Nanobody binding to a PadR-like regulator

A tryptophan on a strand, near helices bearing two tyrosines and an arginine, marks this site on a PadR-like transcriptional regulator from Desulfurellales. The binder is a nanobody, and residues are numbered sequentially along each chain. All structures and binding changes here come from computation, not experiment.

Target sequence: MSEVNVKIKGWCKNYPGERPPRFLRAFLLLFLAEGEAHGYELIEKLKDMGVKYETHEFGYVYKTLRNMEKEGLLNSRWNVKEKGAAKRIYRITDKGMANLDEWVRVLSNIKDSINSFLKAYTRIKEEKQN

Starting nanobody: DVQLVESGGGLVQPGGSLRLSCAYSGSIYDPIITDWYRQAPGKERELVAGIIPGEGNYADSTNYADSVKGRFTISRDSAKNTVYLQMNSLKPEDTAVYYCNALWIEKKHETAYWGQGTQVTVSS

The predicted pose of the binder on its target:
């Protein structure tokens, strides 16, 4: 339908004070828990989850992966092809899996808070109409 | 075809300086990331420095291995399709083959390329 509606309703951009996307690390850990991947595959997986980066923002994803590897959440290796071409393949570590578990708890709490907010608003709207 | 050509290596005394260049060609786009790696004999390649170009008025994002912070500076000149590694206060342990690695995404396809390397030797 409309690409404009998807941009306007981007979940990351609706969250006050959050750098879009605030949860990038959680998504990257989740995807790598499914299997190893190179960076552009991860960018495509983000897009499938409704988190779209524009081309000029791709560097941020790669910077995040590099920082996560420095923190020990990921490992990487080079898959070398012909004539100097290569792909860097990332995989999650045990520390990364533990960090993902922490993210799941954080996201569950955020979900509960959002639900409470929405319920309160609905109640307010219904009471004022009466 | 993308090509990366390193240059600027050589023999230098401890405390000296060298400036490495990584010139890229074969694409109309700048790379998303450019890194310098090095490999000493019998060791694995290790990341030395990296640069992610900033957009518009934003500064480039750079990072360095702890062993070279304060001595090495990565920079770029997009008009010349070149990334530089300024190496100051060189030490014998900096002796290695230095490799440029740069990553492109074109038409939804990711490819990183390695240069052939340039030798840096720090010896009295």
């Amino acid at each position: 339908m409309s690409e404009v509606n998807v941009k306007i309703k981007g979940w990351c951009k609706n969250y006050p004070g959050e750098r879009p996307p605030r949860f990038l690390r959680a998504f990257l850990l989740l995807f790598l828990a499914e299997g190893e991947a190179h960076g552009y595959e991860l960018i495509e997986k983000l897009k499938d989850m409704g988190v779209k980066y524009e081309t000029h923002e791709f560097g941020y994803v790669y910077k995040t992966l590099r920082n996560m590897e420095k923190e020990g959440l990921l490992n990487s290796r080079w898959n070398v092809k012909e004539k100097g071409a290569a792909k860097r393949i990332y995989r999650i570590t045990d520390k990364g899996m533990a960090n993902l578990d922490e993210w799941v708890r954080v996201l569950s709490n955020i979900k509960d808070s959002i639900n409470s907010f929405l319920k309160a608003y609905t109640r307010i709207k219904e009471e004022k109409q009466n | 075809d993308v090509q990366l050509v390193e240059s600027g290596g050589g023999l230098v005394q401890p405390g000296g300086s060298l400036r490495l260049s990584c010139a890229y060609s074969g694409s109309i786009y700048d790379p998303i990331i450019t890194d310098w790696y090095r490999q000493a004999p019998g060791k694995e390649r290790e990341l030395v420095a990296g640069i992610i170009p900033g957009e518009g008025n934003y500064a480039d994002s750079t990072n360095y291995a702890d062993s070279v912070k304060g001595r090495f500076t990565i920079s770029r000149d997009s008009a010349k399709n070149t990334v530089y590694l300024q190496m100051n206060s060189l030490k014998p342990e900096d002796t290695a083959v230095y490799y440029c690695n740069a990553l492109w995404i074109e038409k939804k396809h990711e490819t990183a390329y390695w240069g052939q390397g340039t030798q840096v030797t720090v010896s009295s």

The nanobody's CDR3 loop lies against target Tyr40, Tyr62, Trp78 and the strand around Ala86, while CDR1 and CDR2 meet the helix running from His56 to Arg66. Each trial changes the best nanobody so far, called the parent.

Trial 1. Leucine 103, which rests on target Tyr62, changes to phenylalanine, and alanine 112, which touches target Trp78 and pairs its backbone with Ala86, to proline. Computed binding goes down, and no reliable pose emerges. Proline lacks a backbone NH and could disrupt the pairing, but either change may be responsible.

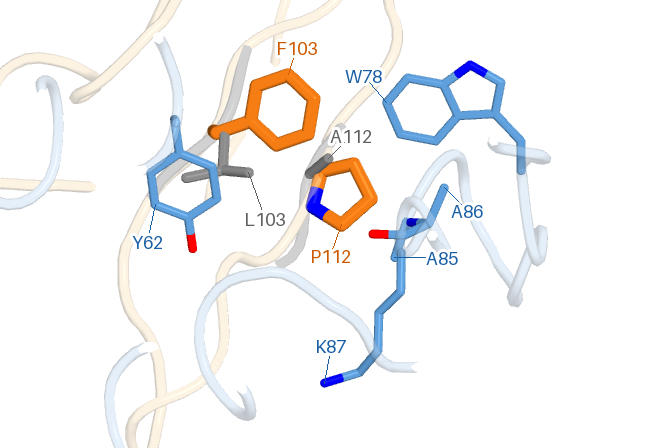
Leucine 103 to phenylalanine and alanine 112 to proline, overlaid on the parent's pose near Tyr62, Trp78 and Ala86, with old side chains gray, new ones orange and target residues blue. Here and below, any dashes link polar atoms that lie close in one sampled model; a bond that most other predictions lack is treated as absent in the text.

Trial 2. Asparagine 101, lying against target Trp78, changes to phenylalanine. The predicted effect is strongly negative. The complex cannot be modelled with confidence, so crowding by the larger ring is only a guess.

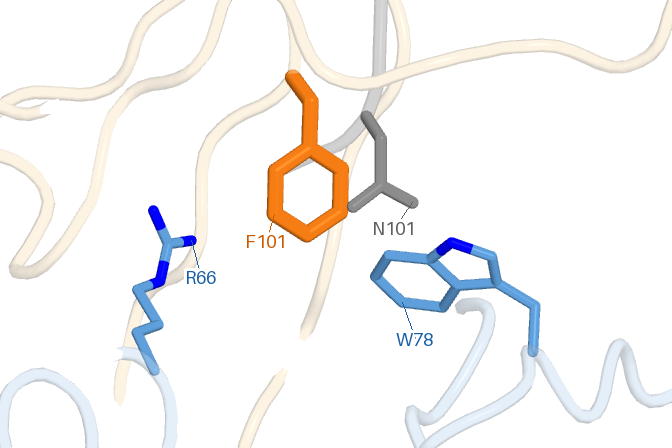
Asparagine 101 to phenylalanine, with target Arg66 and Trp78.

Trial 3. Threonine 111, in contact with target Ala85, changes to tyrosine. The variant is a poorer predicted binder. Its pose is too uncertain to show why.

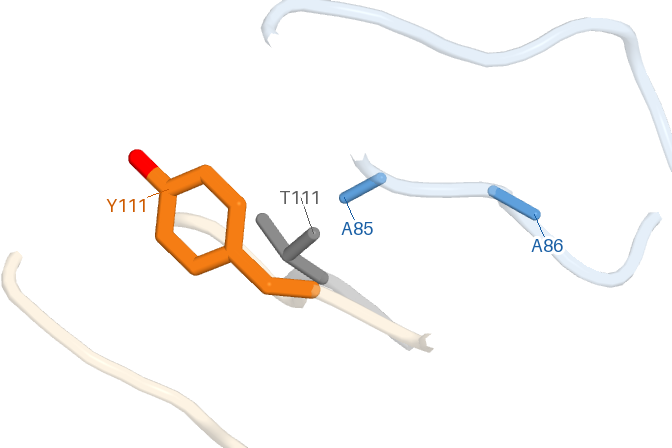
Threonine 111 to tyrosine, with target Ala85 and Ala86.

Trial 4. Histidine 109, which only grazes target Tyr40 and Lys87, changes to aspartate. Predicted affinity increases, and the change is kept. Asp109 forms a salt bridge with Lys87, which probably outweighs a lost contact between nanobody Tyr37 and target Trp78.

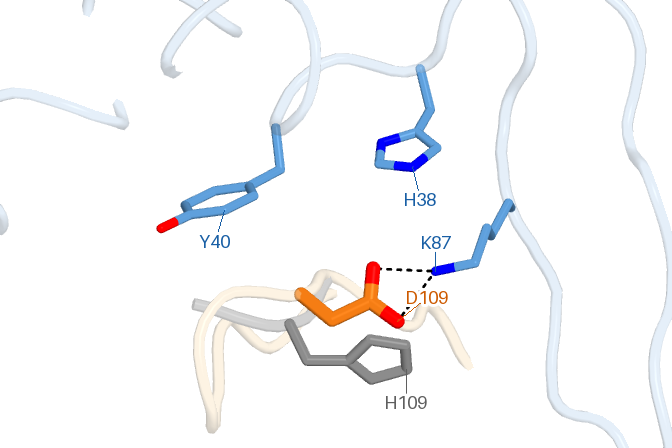
Histidine 109 to aspartate, with target His38, Tyr40 and Lys87.

Trial 5. Leucine 103, on target Tyr62, changes to aspartate, and alanine 112, on target Trp78, to serine. The result is inferior by the score. Asp103 forms salt bridges with target Arg66 and Arg88, and Ser112 hydrogen-bonds to Trp78, but the pose shifts. Neither nanobody position 103 nor Ile33 now covers Tyr62, suggesting that the polar gains do not repay the lost hydrophobic packing.

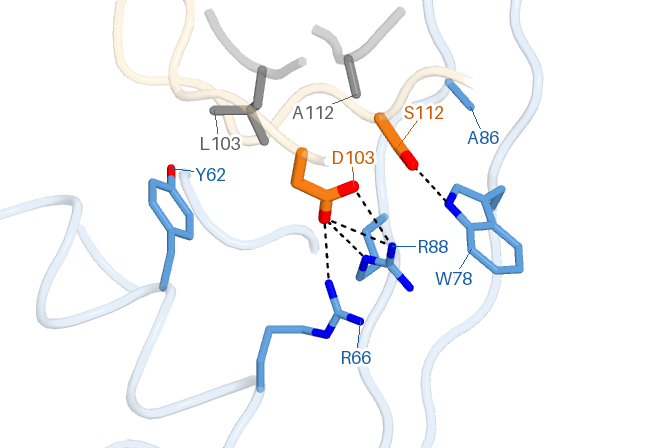
Leucine 103 to aspartate and alanine 112 to serine, with target Tyr62, Arg66, Trp78 and Arg88.

Trial 6. Asparagine 101, beside target Trp78, changes to aspartate, and isoleucine 105, nestled among target Tyr40, Phe58 and Tyr62, to threonine. Computed binding goes down sharply, leaving no dependable pose. Added charge or reduced hydrophobic surface could each be costly beside these rings.

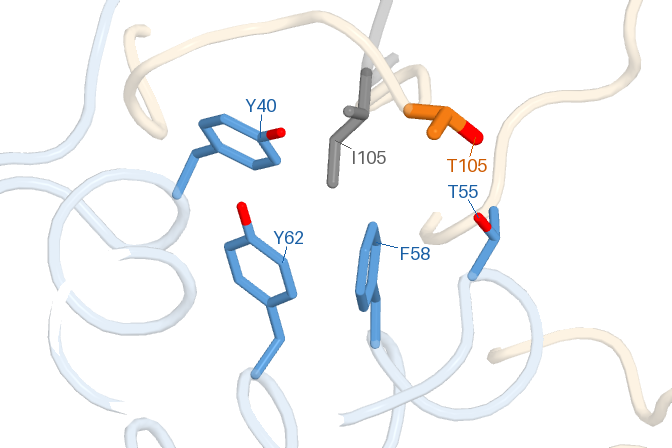
Isoleucine 105 to threonine, overlaid on the parent's pose, with target Tyr40, Phe58 and Tyr62.

Trial 7. Aspartate 109, the partner of target Lys87, changes to leucine. Predicted affinity decreases. Leucine finds no lasting contact, and neighbouring Glu110 loses its backbone hydrogen bond to Lys87. This supports the idea that negative charge is what helps at 109.

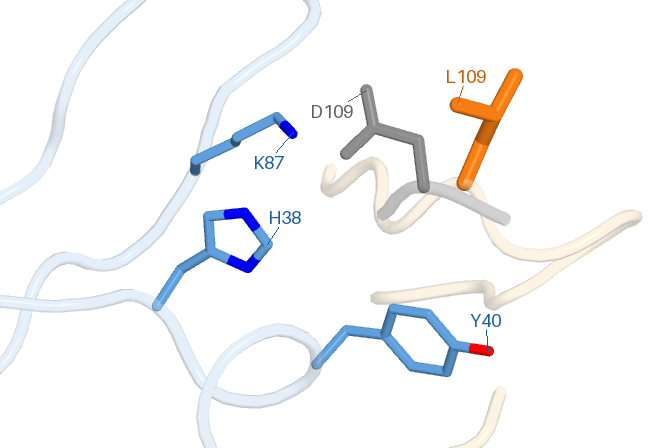
Aspartate 109 to leucine, with target His38, Tyr40 and Lys87.

Trial 8. Glutamate 110 changes to aspartate. The glutamate lies against target His38, Tyr40 and Tyr62, and hydrogen-bonds to Tyr62, the Tyr40 backbone and, through its own backbone, Lys87. The predicted effect is positive, making this the new parent. Asp110 keeps those bonds, adds others to His38 and the Gly39 backbone, and forms a salt bridge with Lys87. One carbon less appears to seat the carboxylate better among these donors.

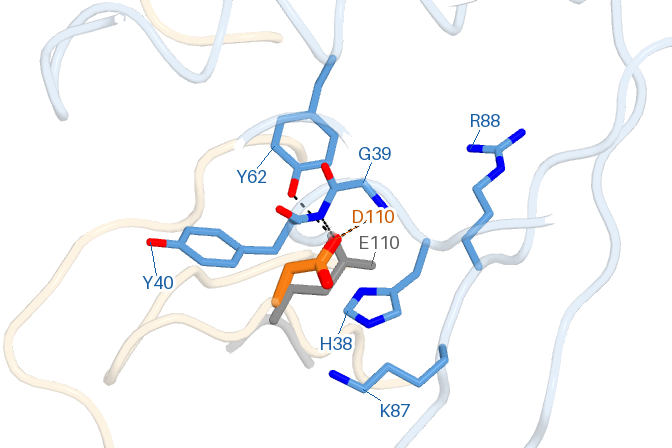
Glutamate 110 to aspartate, with target His38, Gly39, Tyr40, Tyr62 and Lys87.

Trial 9. Alanine 112, whose methyl group meets target Trp78, changes to glycine. This is a much poorer predicted binder. Backbone pairing with target Ala86 survives, but the Trp78 contact goes, as does the salt bridge from Asp110 to target Lys87. The methyl probably both packs against the ring and steadies the loop.

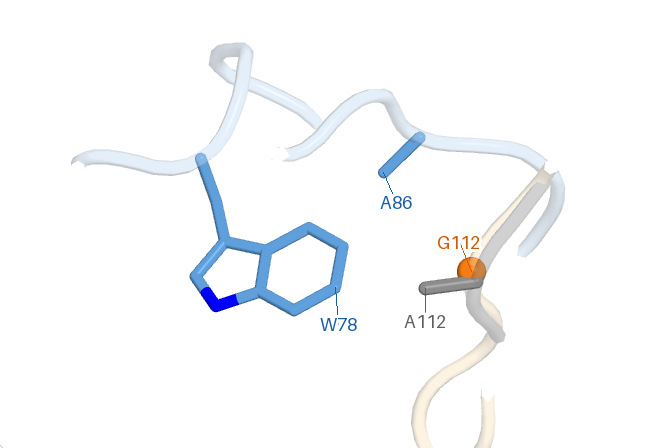
Alanine 112 to glycine, with target Trp78 and Ala86.

Trial 10. Isoleucine 33, on target Tyr62, changes to aspartate, and aspartate 110, bonded to the target around Gly39 and Lys87, returns to glutamate. Predicted affinity decreases greatly. The nanobody docks differently, with Asp33 pairing with target Arg66 and Lys70, and Glu110 with Arg88. Since earlier parents held the original pose with Glu110, the new charge at 33 may drive the move.

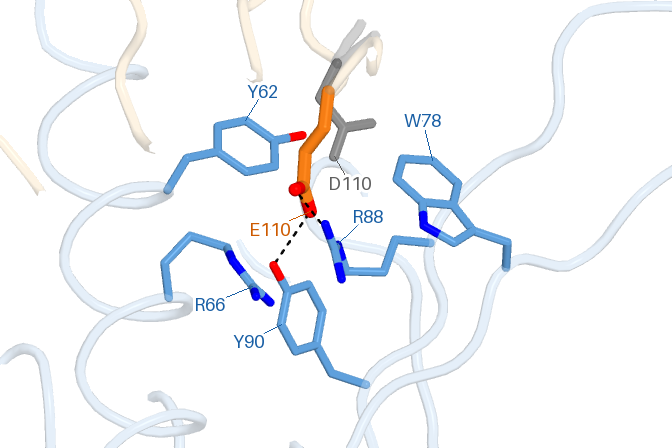
Aspartate 110 to glutamate, with the parent overlaid on the new pose near target Tyr62, Arg88 and Tyr90.

Trial 11. Tyrosine 58, which has no stable target contact, changes to threonine, and aspartate 110, with its network of hydrogen bonds, to histidine. Computed binding goes down. His110 touches target Tyr40, Phe58 and Tyr62 and still bonds to Tyr62, but loses the links to His38, Lys87 and the Gly39 and Tyr40 backbones. A largely neutral ring seems a weak substitute for the carboxylate.

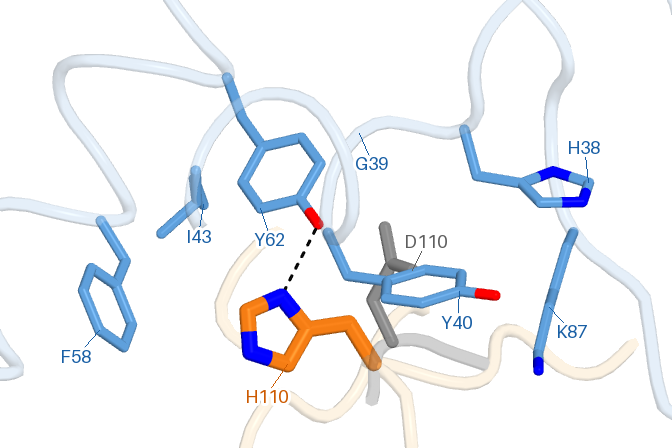
Aspartate 110 to histidine, with target His38, Gly39, Tyr40, Phe58, Tyr62 and Lys87.

Trial 12. Threonine 111, against target Ala85, again changes to tyrosine, now in a parent with both CDR3 aspartates. The predicted effect is negative. Tyr111 still touches Ala85, but nanobody Asp110 loses target Gly39, and Trp114 loses its backbone bond to target Gly84. The bulky ring may nudge the loop out of place.

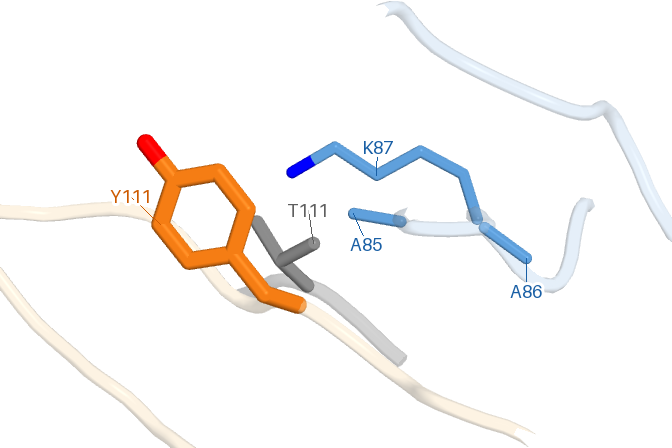
Threonine 111 to tyrosine, with target Ala85, Ala86 and Lys87.

Trial 13. Glutamate 55, which leans on target His56, changes to glycine. Predicted affinity is about the same, and the parent stays. Glycine scarcely reaches His56, so that contact seems to contribute little.

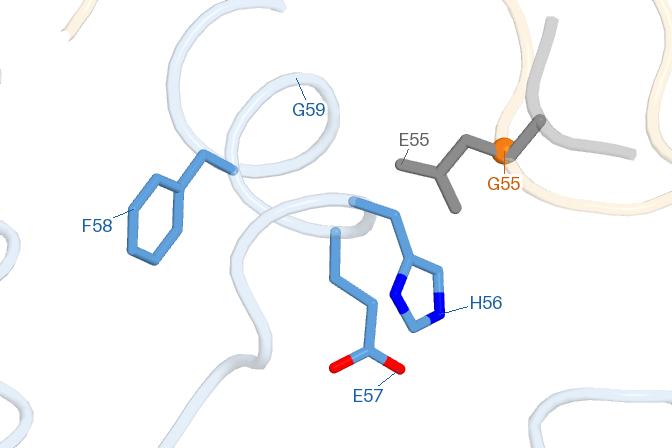
Glutamate 55 to glycine, with target His56, Glu57 and Phe58.

Trial 14. Glycine 50, just brushing target Arg66, changes to asparagine, and asparagine 101, on target Trp78, to phenylalanine. The variant is far inferior by the score. Asn50 adds little contact and Phe101 still meets Trp78, while nanobody Asn63 loses its hydrogen bond to Arg66. Phe101 is the likelier cause given trial 2, though these contacts hardly explain so large a drop.

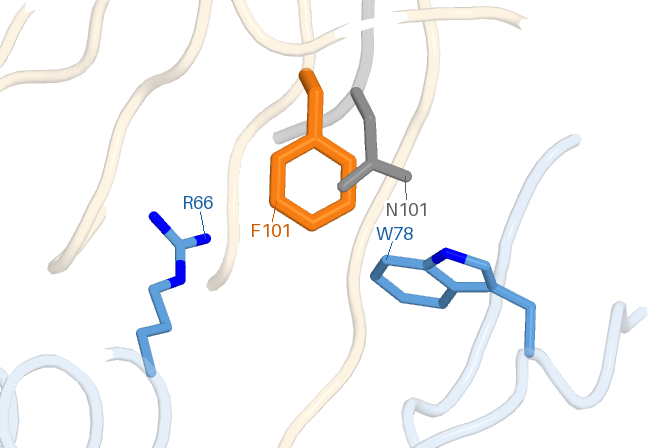
Asparagine 101 to phenylalanine, with target Arg66 and Trp78.

Trial 15. Isoleucine 33, resting on target Tyr62, changes by itself to threonine. Computed binding holds roughly level, and the change is not adopted. Threonine, also branched and uncharged, preserves the contact, which apparently suffices.

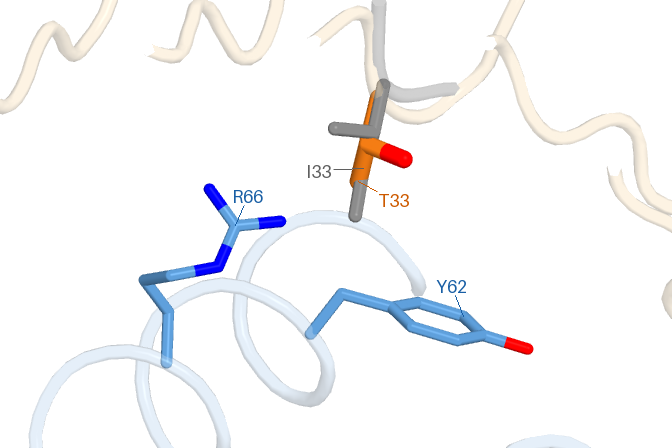
Isoleucine 33 to threonine, with target Tyr62 and Arg66.

Trial 16. Tyrosine 58, without a consistent partner on the target, changes alone to threonine. The predicted effect is about neutral, so the parent stands. Threonine makes no lasting contact either, which points to His110 as the source of the loss in trial 11.

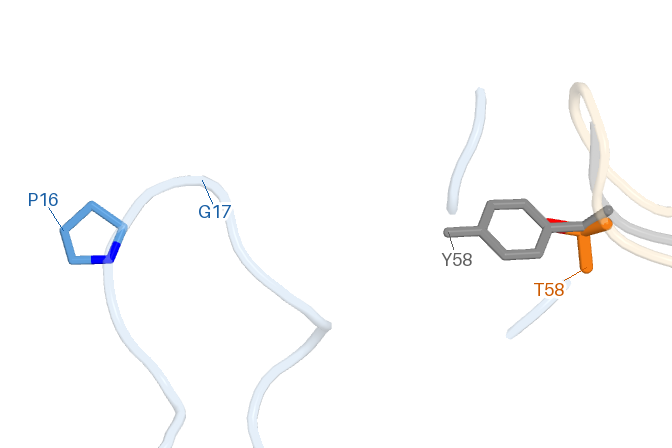
Tyrosine 58 to threonine, with target Pro16 and Gly17.

Trial 17. Isoleucine 52, touching target Lys63, changes to phenylalanine, and proline 53, with no regular target contact, to arginine. The variant is a better predicted binder, and both changes are kept. Phe52 spreads across target Tyr62, Lys63 and Arg66, although nanobody Ser61 loses its contact with Lys63 and Asn63 its bond to Arg66. Arg53 finds no stable partner. The broader ring is a plausible explanation, but neither change is tested alone.

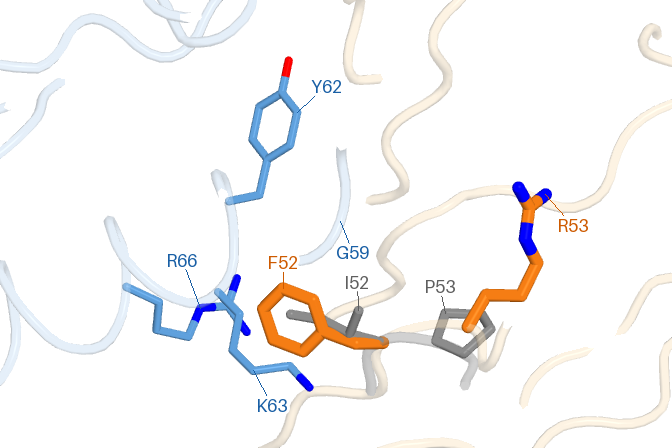
Isoleucine 52 to phenylalanine and proline 53 to arginine, with target Tyr62, Lys63 and Arg66.

The best design carries Phe52, Arg53, Asp109 and Asp110. It is a far better predicted binder than the starting nanobody, and its interface is modelled with confidence.

Final nanobody: DVQLVESGGGLVQPGGSLRLSCAYSGSIYDPIITDWYRQAPGKERELVAGIFRGEGNYADSTNYADSVKGRFTISRDSAKNTVYLQMNSLKPEDTAVYYCNALWIEKKDDTAYWGQGTQVTVSS

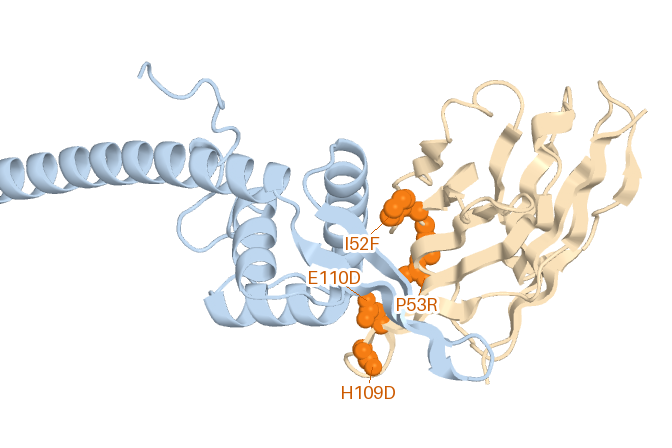
The final complex, with the target pale blue, the nanobody pale orange and side chains that differ from the start as orange spheres.

Against this target, the predictions favor aspartates at nanobody positions 109 and 110. Both pair with target Lys87, and the short side chain at 110 also bonds to the target around Gly39. They favor uncharged packing on target Tyr62, supplied by Leu103, Ile105 and isoleucine or threonine at 33, with Phe52, introduced alongside Arg53, extending the cover. Modest side chains suit the target's strands: Asn101 and Ala112 against Trp78, and Thr111 against Ala85, with backbone bonds to Ala86 and Gly84 intact. Nanobody positions 55 and 58 appear tolerant.

The predictions disfavor aromatic rings at 101 or 111, glycine at 112, and loss of negative charge at 109 or 110. Acids at 33 or 103, each tried only with a second change, also look unpromising: they gain salt bridges, but the pose moves and computed binding goes down.